The target is a thioesterase from Bacillales.

Target sequence: MFDLDVLSYFRFVSPARVRFAETDANGHMNHVSVVIYMEQARCDYLSALDLFSMEQMARAGKTFVLARQAIDYKSQAYFNDTVDTYARVSRYGRSSLDIDYVLINRQSRSVIATATSTLVYFDTHTQKSTPLPDDLRERVEQLDASYPPISL

Starting minibinder sequence: GWLDKEELLEALDEVEAELKANPEEPGAEEDIELAREAKEIVRENYDDDDMVNIPPGGLRSGKSVRTFLQLLPR

Folding the sequences together gives this model.
Amino acid sequence: MFDLDVLSYFRFVSPARVRFAETDANGHMNHVSVVIYMEQARCDYLSALDLFSMEQMARAGKTFVLARQAIDYKSQAYFNDTVDTYARVSRYGRSSLDIDYVLINRQSRSVIATATSTLVYFDTHTQKSTPLPDDLRERVEQLDASYPPISL
Amino acid sequence: GWLDKEELLEALDEVEAELKANPEEPGAEEDIELAREAKEIVRENYDDDDMVNIPPGGLRSGKSVRTFLQLLPR
């Protein structure tokens, strides 16, 4: 059984509301919506880190690319539920990082899904991976600290 | 906090050792096996220079290892 104590690892959250178009005939949220909410949370997280600015990415010529993703589906969500997608950086490699996600149904407090994305920092000019920015860990720590500890 | 692979394996070794020294604690045997499983996953999935996030308060108990294991890649 999934233990919600894992939320002690997380600070950042990106809410989304399940739209009618995202549900099937039984009212269940489509599994694809999990990927969409993960993508939105990831983009919000990187934007808050000043790593998803069109101006900066165009000038720097470097961007994060999604290399792999794994998702475990735990429970259902329904039309008009609010899904809170918690995200954290869980691993720093030389040129890559992992983001972990926990998707929580705000209304029922159930875990919808857990997941991990691996992102590679990529130099668009050389077409090769490139070392993560030196200040990245400090920036992530500052951003996470700006969110209150999660209480469930 | 953040640990590299060697530090992470050392932290898990220390938890395992403490659990073995206190076998009367409820769930100690199960938590020992979870610590061993976590070490195997760490050995298989991380590079030596990876920095891995650990819980606030560190990996110091069987409970913290159970929680950490749920977030490990597999």

All structures and changes in binding described here are computational predictions, not experimental observations.

## Candidate 1

Mutating binder tryptophan 2 to methionine, isoleucine 54 to alanine, proline 56 to tyrosine and glutamine 70 to lysine gives a design that ranks worse than the start. Originally, Trp2 lies against target Val89, Ser90, Tyr92 and Arg137 and hydrogen-bonds to Glu141, while Gln70 contacts target Asp3 and Val6. Ile54 and Pro56 only graze the target. The candidate cannot be placed reliably, so loss of the Trp2 and Gln70 contacts is only a possible cause. The start remains the running best.

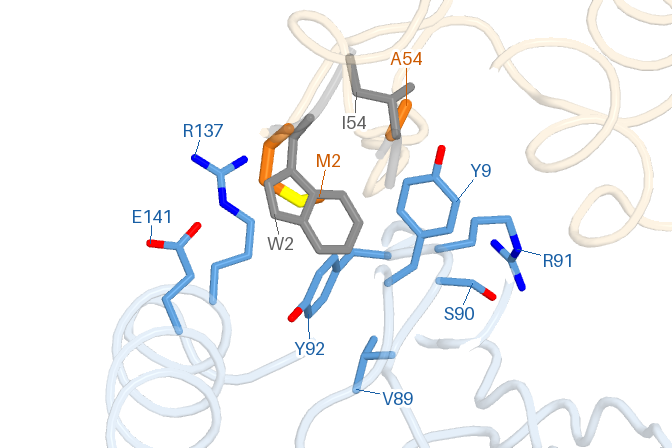
Tryptophan 2 to methionine and isoleucine 54 to alanine, with old side chains gray, new ones orange, and target residues including Tyr9, Tyr92 and Glu141 blue. These views use one predicted model apiece and draw its polar contacts as dashes; a bond that most other predictions lack is treated as absent in the text.

## Candidate 2

This candidate changes tryptophan 2 to tyrosine, isoleucine 41 to tyrosine, asparagine 53 to arginine and threonine 67 to proline. It ranks better and becomes the running best.

On the binder's strand, Arg53 keeps the backbone pairing with target Ser90, and its long, positive side chain adds salt bridges to target Glu141 and Asp144. These may outweigh its closeness to the positive target Arg88. In helix 4, Pro67 adds target Asp3 to the existing contacts with Asp5, Val6 and Tyr9. The smaller Tyr2 gives up target Val89 and Ser90 but retains Tyr92, Arg137 and the hydrogen bond to Glu141. Tyr41 makes no lasting contact, and binder Lys63 loses its salt bridge to target Asp5. The Arg53 salt bridges are a plausible source of the gain, although no mutation is isolated.

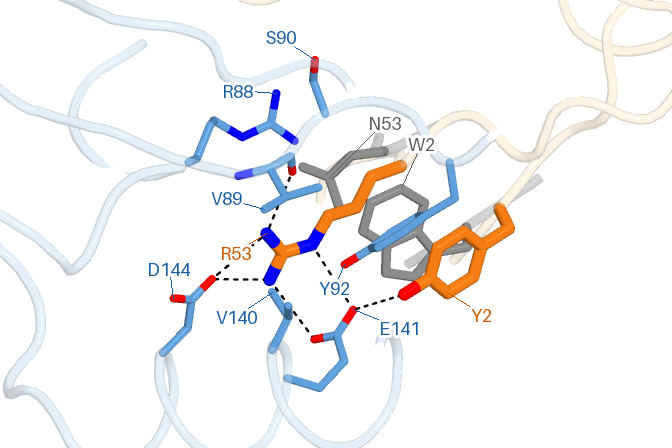
Asparagine 53 to arginine and tryptophan 2 to tyrosine, with target Arg88, Ser90, Tyr92, Glu141 and Asp144.

## Candidate 3

Tyrosine 46 to glutamate, together with arginine 66 to tyrosine, has a large negative predicted effect, and neither is kept. In the running best, loop residue Tyr46 rests on target Arg91, while Arg66 touches target Asp3 and hydrogen-bonds to the Met1 backbone. No dependable complex emerges for the candidate. Losing either the ring beside Arg91 or the positive charge beside Asp3 could be responsible.

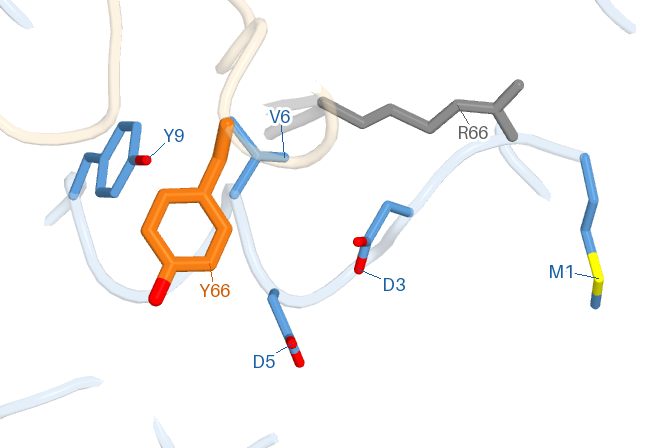
Arginine 66 to tyrosine, overlaid on the earlier pose near target Met1 and Asp3.

## Candidate 4

With aspartate 50 to glutamine and phenylalanine 68 to leucine, the design ranks far worse and is set aside. Asp50 forms a salt bridge with target Arg91 that neutral glutamine cannot reproduce, and Phe68 offers target Tyr9 an aromatic surface that leucine lacks. Either loss may matter, but the new binding geometry is too uncertain to interpret.

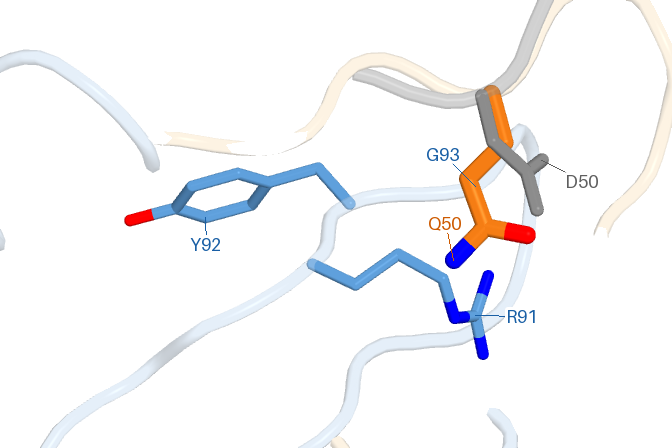
Aspartate 50 to glutamine, overlaid on the earlier pose beside target Arg91, Tyr92 and Gly93.

## Candidate 5

Lysine 20 to glutamate leaves the ranking essentially unchanged and is not adopted. Neither side chain steadily contacts the target from this position in helix 1, which probably explains why a charge reversal is tolerated.

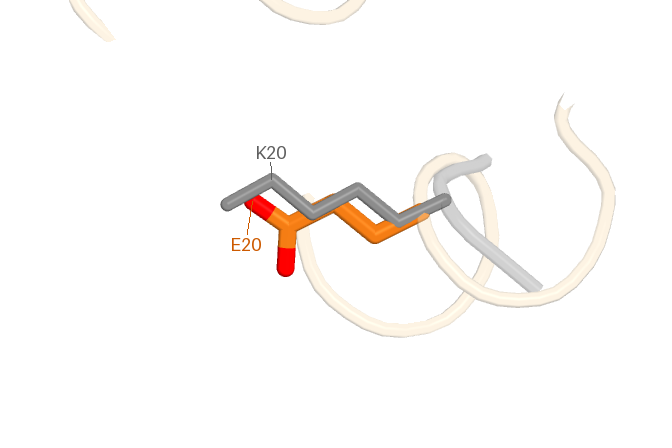
Lysine 20 to glutamate, with no target residue close enough to draw.

## Candidate 6

The predicted effect of asparagine 45 to tyrosine is roughly neutral, and the running best stands. Asn45, in helix 2, hydrogen-bonds to target Arg68, whereas tyrosine finds no stable partner. Binder Gln70 meanwhile gains a hydrogen bond to the backbone of target Met1. The lost bond may contribute little, or the new one may offset it.

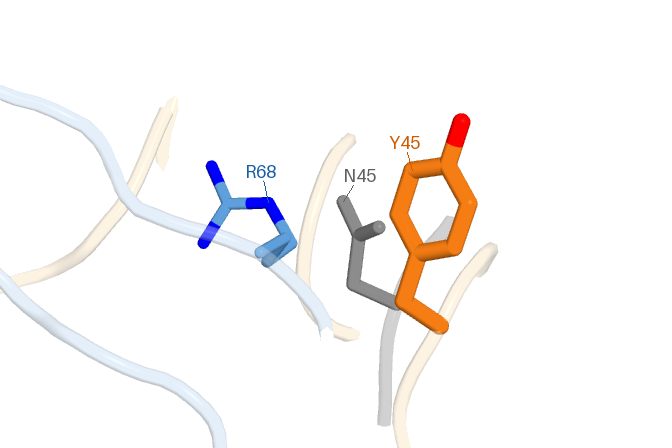
Asparagine 45 to tyrosine beside target Arg68.

## Candidate 7

Changing tyrosine 2 to tryptophan and methionine 51 to tyrosine makes the design rank far worse, so both are dropped. Beforehand, Tyr2 leans on target Tyr92, and Met51 pairs with that same residue backbone to backbone. Two larger side chains might crowd this site, although the candidate has no reliable bound structure to confirm it.

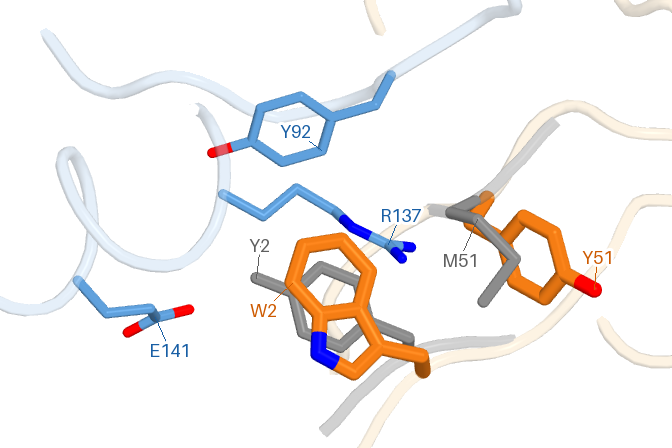
Tyrosine 2 to tryptophan and methionine 51 to tyrosine, overlaid on the earlier pose with target Tyr92, Arg137 and Glu141.

## Candidate 8

Aspartate 4 to threonine has a positive predicted effect and is carried forward. This loop position has no persistent target contact before or after, and the only new contact is between binder Pro73 and target Ala70. The gain belongs to this single mutation, but the contacts do not reveal how it arises.

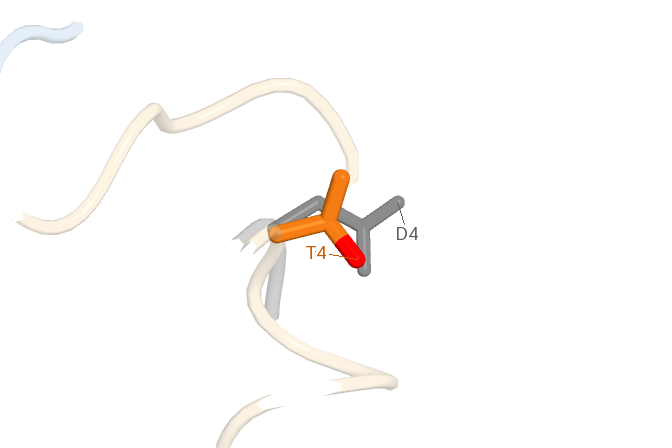
Aspartate 4 to threonine, with no target residue within drawing range.

## Candidate 9

Lysine 63 to arginine is paired with proline 67 to alanine, and the candidate ranks worse. Arg63 gains a salt bridge to target Asp5, but Ala67 keeps only target Val6 and Tyr9, losing Asp3 and Asp5. Binder Arg66 and Phe68 also stop resting against target Asp3 and Tyr9, respectively. The added charge pair apparently cannot compensate for a looser fit along helix 4. Neither mutation is retained.

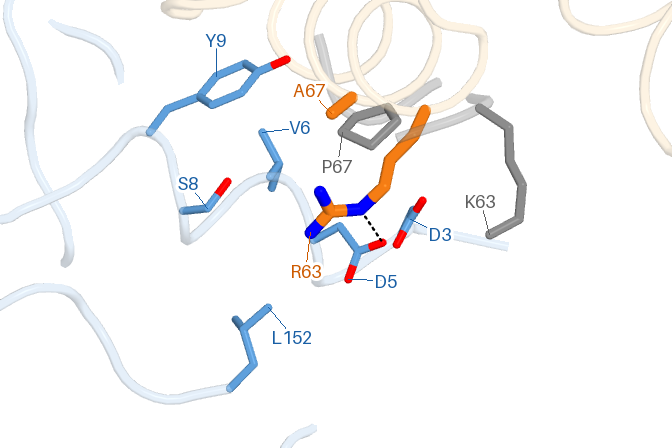
Proline 67 to alanine and lysine 63 to arginine, with target Asp3, Asp5, Val6 and Tyr9.

## Candidate 10

For tyrosine 2 to tryptophan with phenylalanine 68 to histidine, the predicted effect is negative, and the running best is unchanged. Both positions keep their target partners: Tyr92, Arg137 and Glu141 for Trp2, and Tyr9 for His68. Elsewhere, binder Arg53 loses its salt bridge to target Glu141, and binder Leu71 separates from target Tyr9. These indirect losses may outweigh new contacts with target Tyr92 and Thr116.

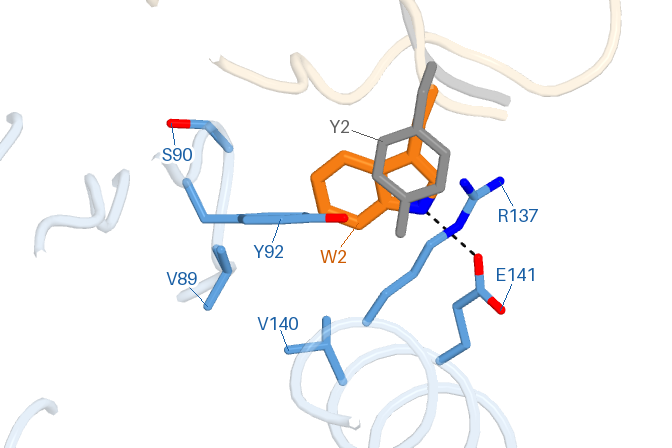
Tyrosine 2 to tryptophan among target residues including Tyr92, Arg137 and Glu141.

## Candidate 11

The combination of alanine 35 to valine and isoleucine 54 to methionine ranks better, and both enter the running best. Val35, in helix 2, makes no sustained target contact, and loop residue Met54 only brushes target Arg88. Nearby, binder Arg53 settles against Arg88, while target Tyr9 gains contact with binder Pro56 and a hydrogen bond from the backbone of binder Phe68. Binder Arg66 no longer lies against target Asp3. The benefit may come from a small adjustment in how the binder sits.

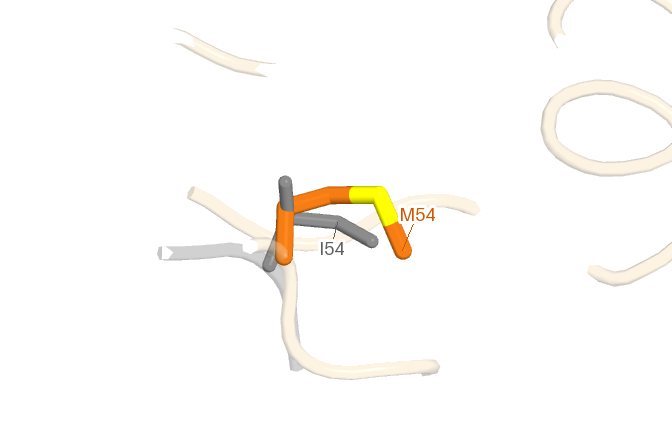
Isoleucine 54 to methionine, with no target residue near enough to be shown.

## Candidate 12

Proline 67 to valine and leucine 71 to arginine together have a strongly negative predicted effect and are discarded. Leu71 covers a hydrophobic patch formed by target Val6, Tyr9 and Phe10. Arginine leaves this patch for a salt bridge with target Asp100 and a hydrogen bond to Ser90, while Val67 loses proline's contact with target Asp5. The new polar interactions seem a poor exchange for nonpolar burial, though the two mutations cannot be separated.

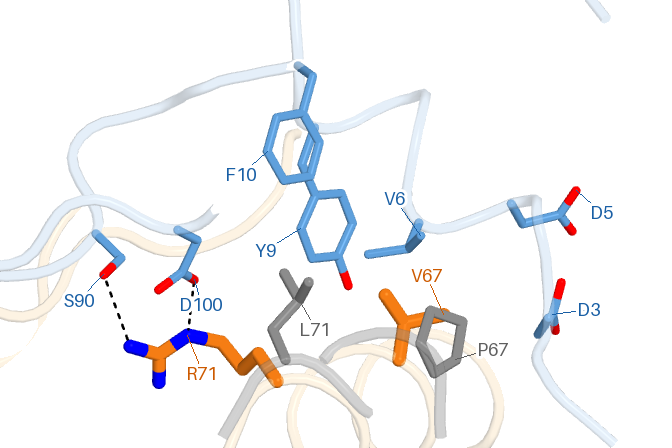
Leucine 71 to arginine and proline 67 to valine, with target Asp5, Val6, Tyr9, Phe10, Ser90 and Asp100.

## Candidate 13

The mutations are tyrosine 2 to tryptophan, asparagine 45 to arginine, methionine 51 to leucine and proline 56 to valine. The candidate ranks far worse and is not taken forward. Trp2 and Leu51 preserve the main contacts of their predecessors, and Val56 loses proline's contact with target Tyr9. Where Asn45 only skims target Arg68, Arg45 presses a like charge against it. Repulsion is therefore a reasonable, but unproven, explanation.

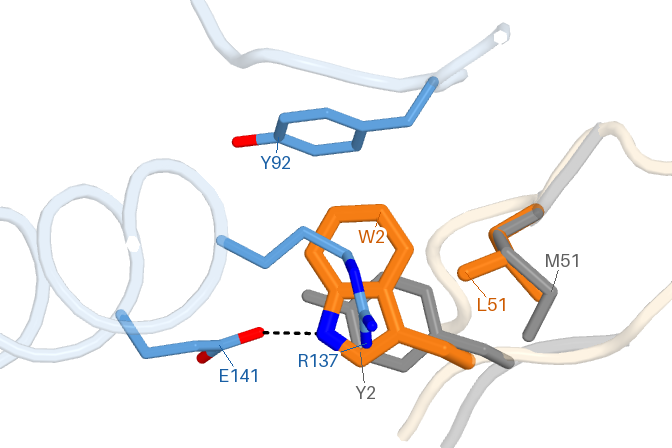
Tyrosine 2 to tryptophan and methionine 51 to leucine beside target Tyr92, Arg137 and Glu141.

## Candidate 14

With alanine 11 to valine and proline 56 to valine, the design ranks better and becomes the running best. Neither valine, in helices 1 and 3 respectively, steadily touches the target, and the Pro56 contact with target Tyr9 disappears. Other contacts shift in both directions: binder Tyr41 meets target Arg68 and binder Met51 lies against target Tyr92, while binder Phe68 loses its hydrogen bond to target Tyr9. The gain appears indirect. It also suggests that Val56 alone does not account for the result of candidate 13.

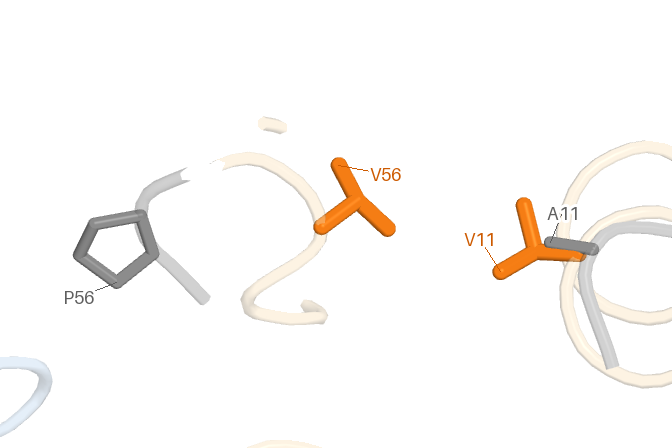
Proline 56 to valine and alanine 11 to valine, with the old binder overlaid on the new pose and no target residue in range.

## Candidate 15

This candidate combines tyrosine 2 to phenylalanine, tyrosine 46 to valine, proline 67 to threonine and glutamine 70 to alanine. The predicted effect is large and negative, and none is kept. Phenylalanine lacks the hydroxyl that can bond to target Glu141, and valine offers less surface to target Arg91. The other two mutations replace side chains lying along the target's N-terminal segment. With the candidate's placement unresolved, the cost of each is unknown.

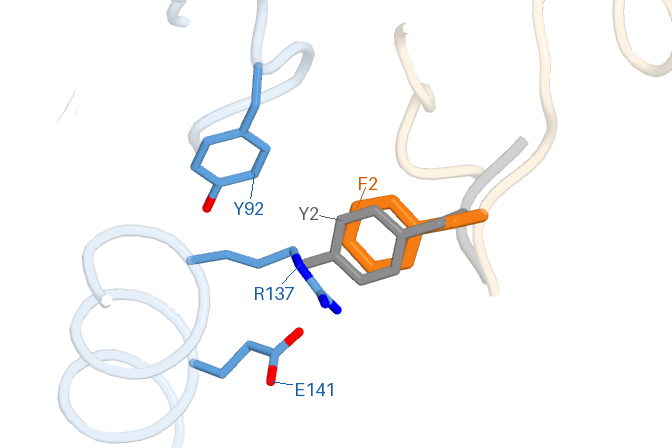
Tyrosine 2 to phenylalanine, overlaid on the earlier pose with target Tyr92, Arg137 and Glu141.

## Candidate 16

Arginine 66 to glutamate, on its own, ranks far worse, so arginine stays. Arg66 lies against target Asp3, whereas Glu66 makes no lasting contact. Binder Pro67 also loses Asp3, and binder Tyr41 and Met51 lose side-chain contact with target Arg68 and Tyr92. Because this target segment carries both Asp3 and Asp5, an added negative charge probably repels it and unsettles the wider interface.

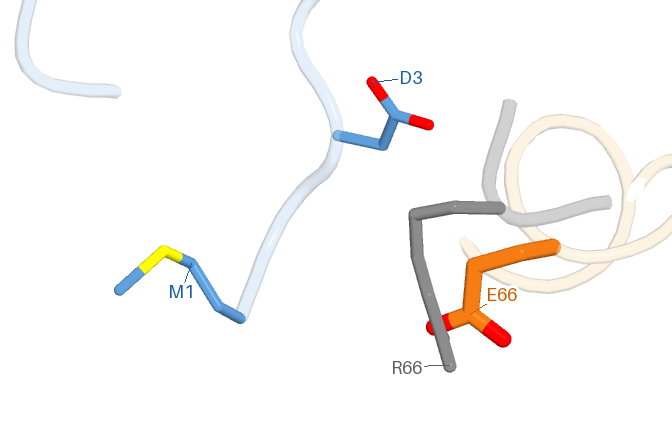
Arginine 66 to glutamate near target Met1 and Asp3.

## Candidate 17

Mutating methionine 51 to isoleucine and proline 67 to lysine has a strongly negative predicted effect, leaving the running best in place. The flexible Met51 side chain reaches target Tyr92 and Arg137, and the compact Pro67 fits against target Asp3, Asp5 and Val6. Branched isoleucine or long lysine may suit these spaces poorly, despite lysine's complementary charge, but no trustworthy complex is available to check.

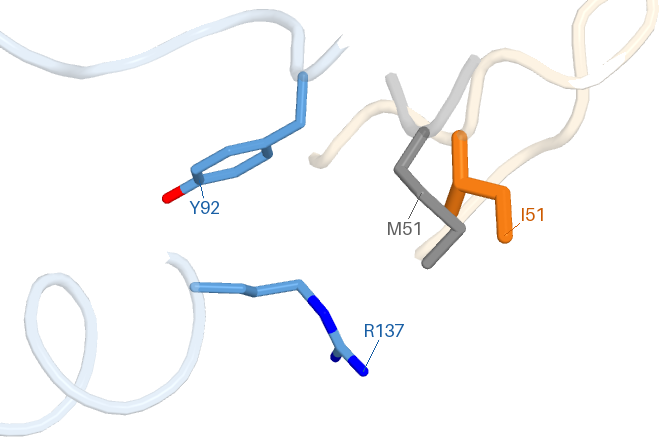
Methionine 51 to isoleucine, overlaid on the earlier pose beside target Tyr92 and Arg137.

## Candidate 18

A design carrying glutamate 30 to aspartate, methionine 51 to phenylalanine, arginine 53 to proline and proline 67 to threonine ranks far worse and is dropped. Its bound arrangement is uncertain. Proline has neither a backbone NH for strand pairing with target Ser90 nor a charge for target Asp144, making position 53 a likely contributor. Binder Met51 and Pro67 are also interface residues, whereas Glu30 has no regular target partner.

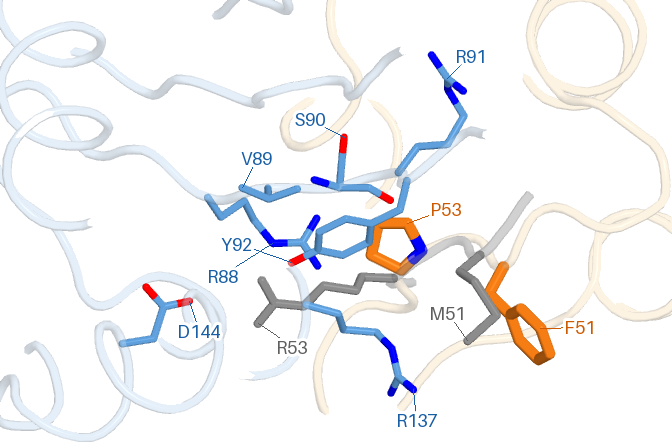
Arginine 53 to proline and methionine 51 to phenylalanine, overlaid on the earlier pose with target Arg88 through Tyr92, Arg137 and Asp144.

## Candidate 19

Tyrosine 2 to lysine, aspartate 50 to tyrosine, glycine 58 to leucine and leucine 71 to phenylalanine are introduced together. The candidate ranks far worse and does not replace the running best. The mutations remove the ring beside target Tyr92 and the charge paired with target Arg91, and they add bulk near target Tyr9 and Phe10. Any of these could contribute, and the binder cannot be positioned with enough certainty to tell.

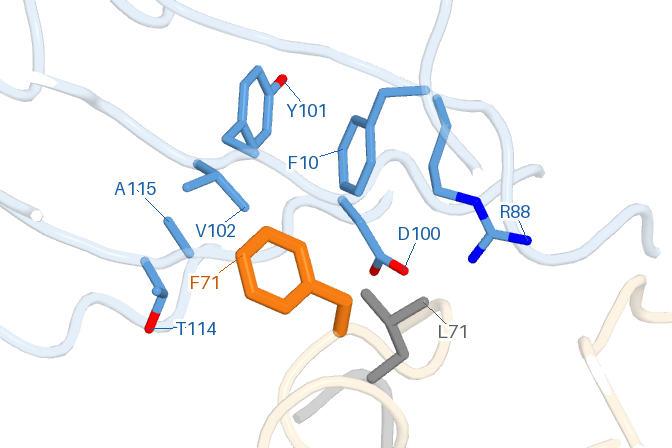
Leucine 71 to phenylalanine, overlaid on the earlier pose with target residues including Phe10, Arg88 and Asp100.

## Final design

Candidate 14 is the best design overall. It ranks far better than the start, and its interface is predicted with confidence. It carries Tyr2, Tyr41, Arg53 and Pro67 from candidate 2, Thr4 from candidate 8, Val35 and Met54 from candidate 11, and its own Val11 and Val56.

Final sequence: GYLTKEELLEVLDEVEAELKANPEEPGAEEDIELVREAKEYVRENYDDDDMVRMPVGGLRSGKSVRPFLQLLPR

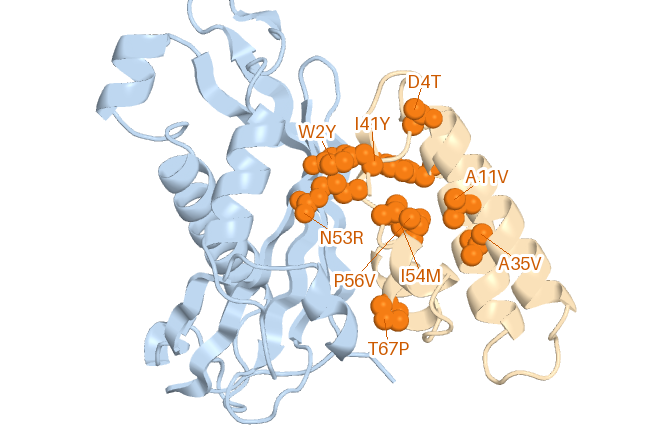
The final complex, with the target pale blue, the binder pale orange and side chains that differ from the start as orange spheres.

## What the predictions favor

The predictions favor a binder strand whose backbone at positions 51 and 53 pairs with target Tyr92 and Ser90. Flexible methionine suits position 51, and arginine at 53 reaches target Asp144. Around this strand, binder Tyr2 supplies a ring for target Tyr92 and Arg137 and a hydroxyl for Glu141, while binder Tyr46 and Asp50 give target Arg91 an aromatic and an acidic partner. Binder Tyr41 and Arg74 extend the interface to target Arg68 and Asp72.

Against the target's N-terminal segment, the favored binder residues are a positive Arg66 and a compact Pro67 beside the aspartates, a hydrogen-bonding Gln70, and an aliphatic Leu71 over target Val6, Tyr9 and Phe10. Modest changes outside direct contact can also help.

The clearest feature to avoid is a negative charge at binder position 66. Designs also rank worse when they replace Tyr2, Tyr46, Asp50, Met51, Pro67, Phe68 or Leu71, put proline in the pairing strand, or set arginine at position 45 against target Arg68. These latter preferences come from combined mutations and are less certain individually.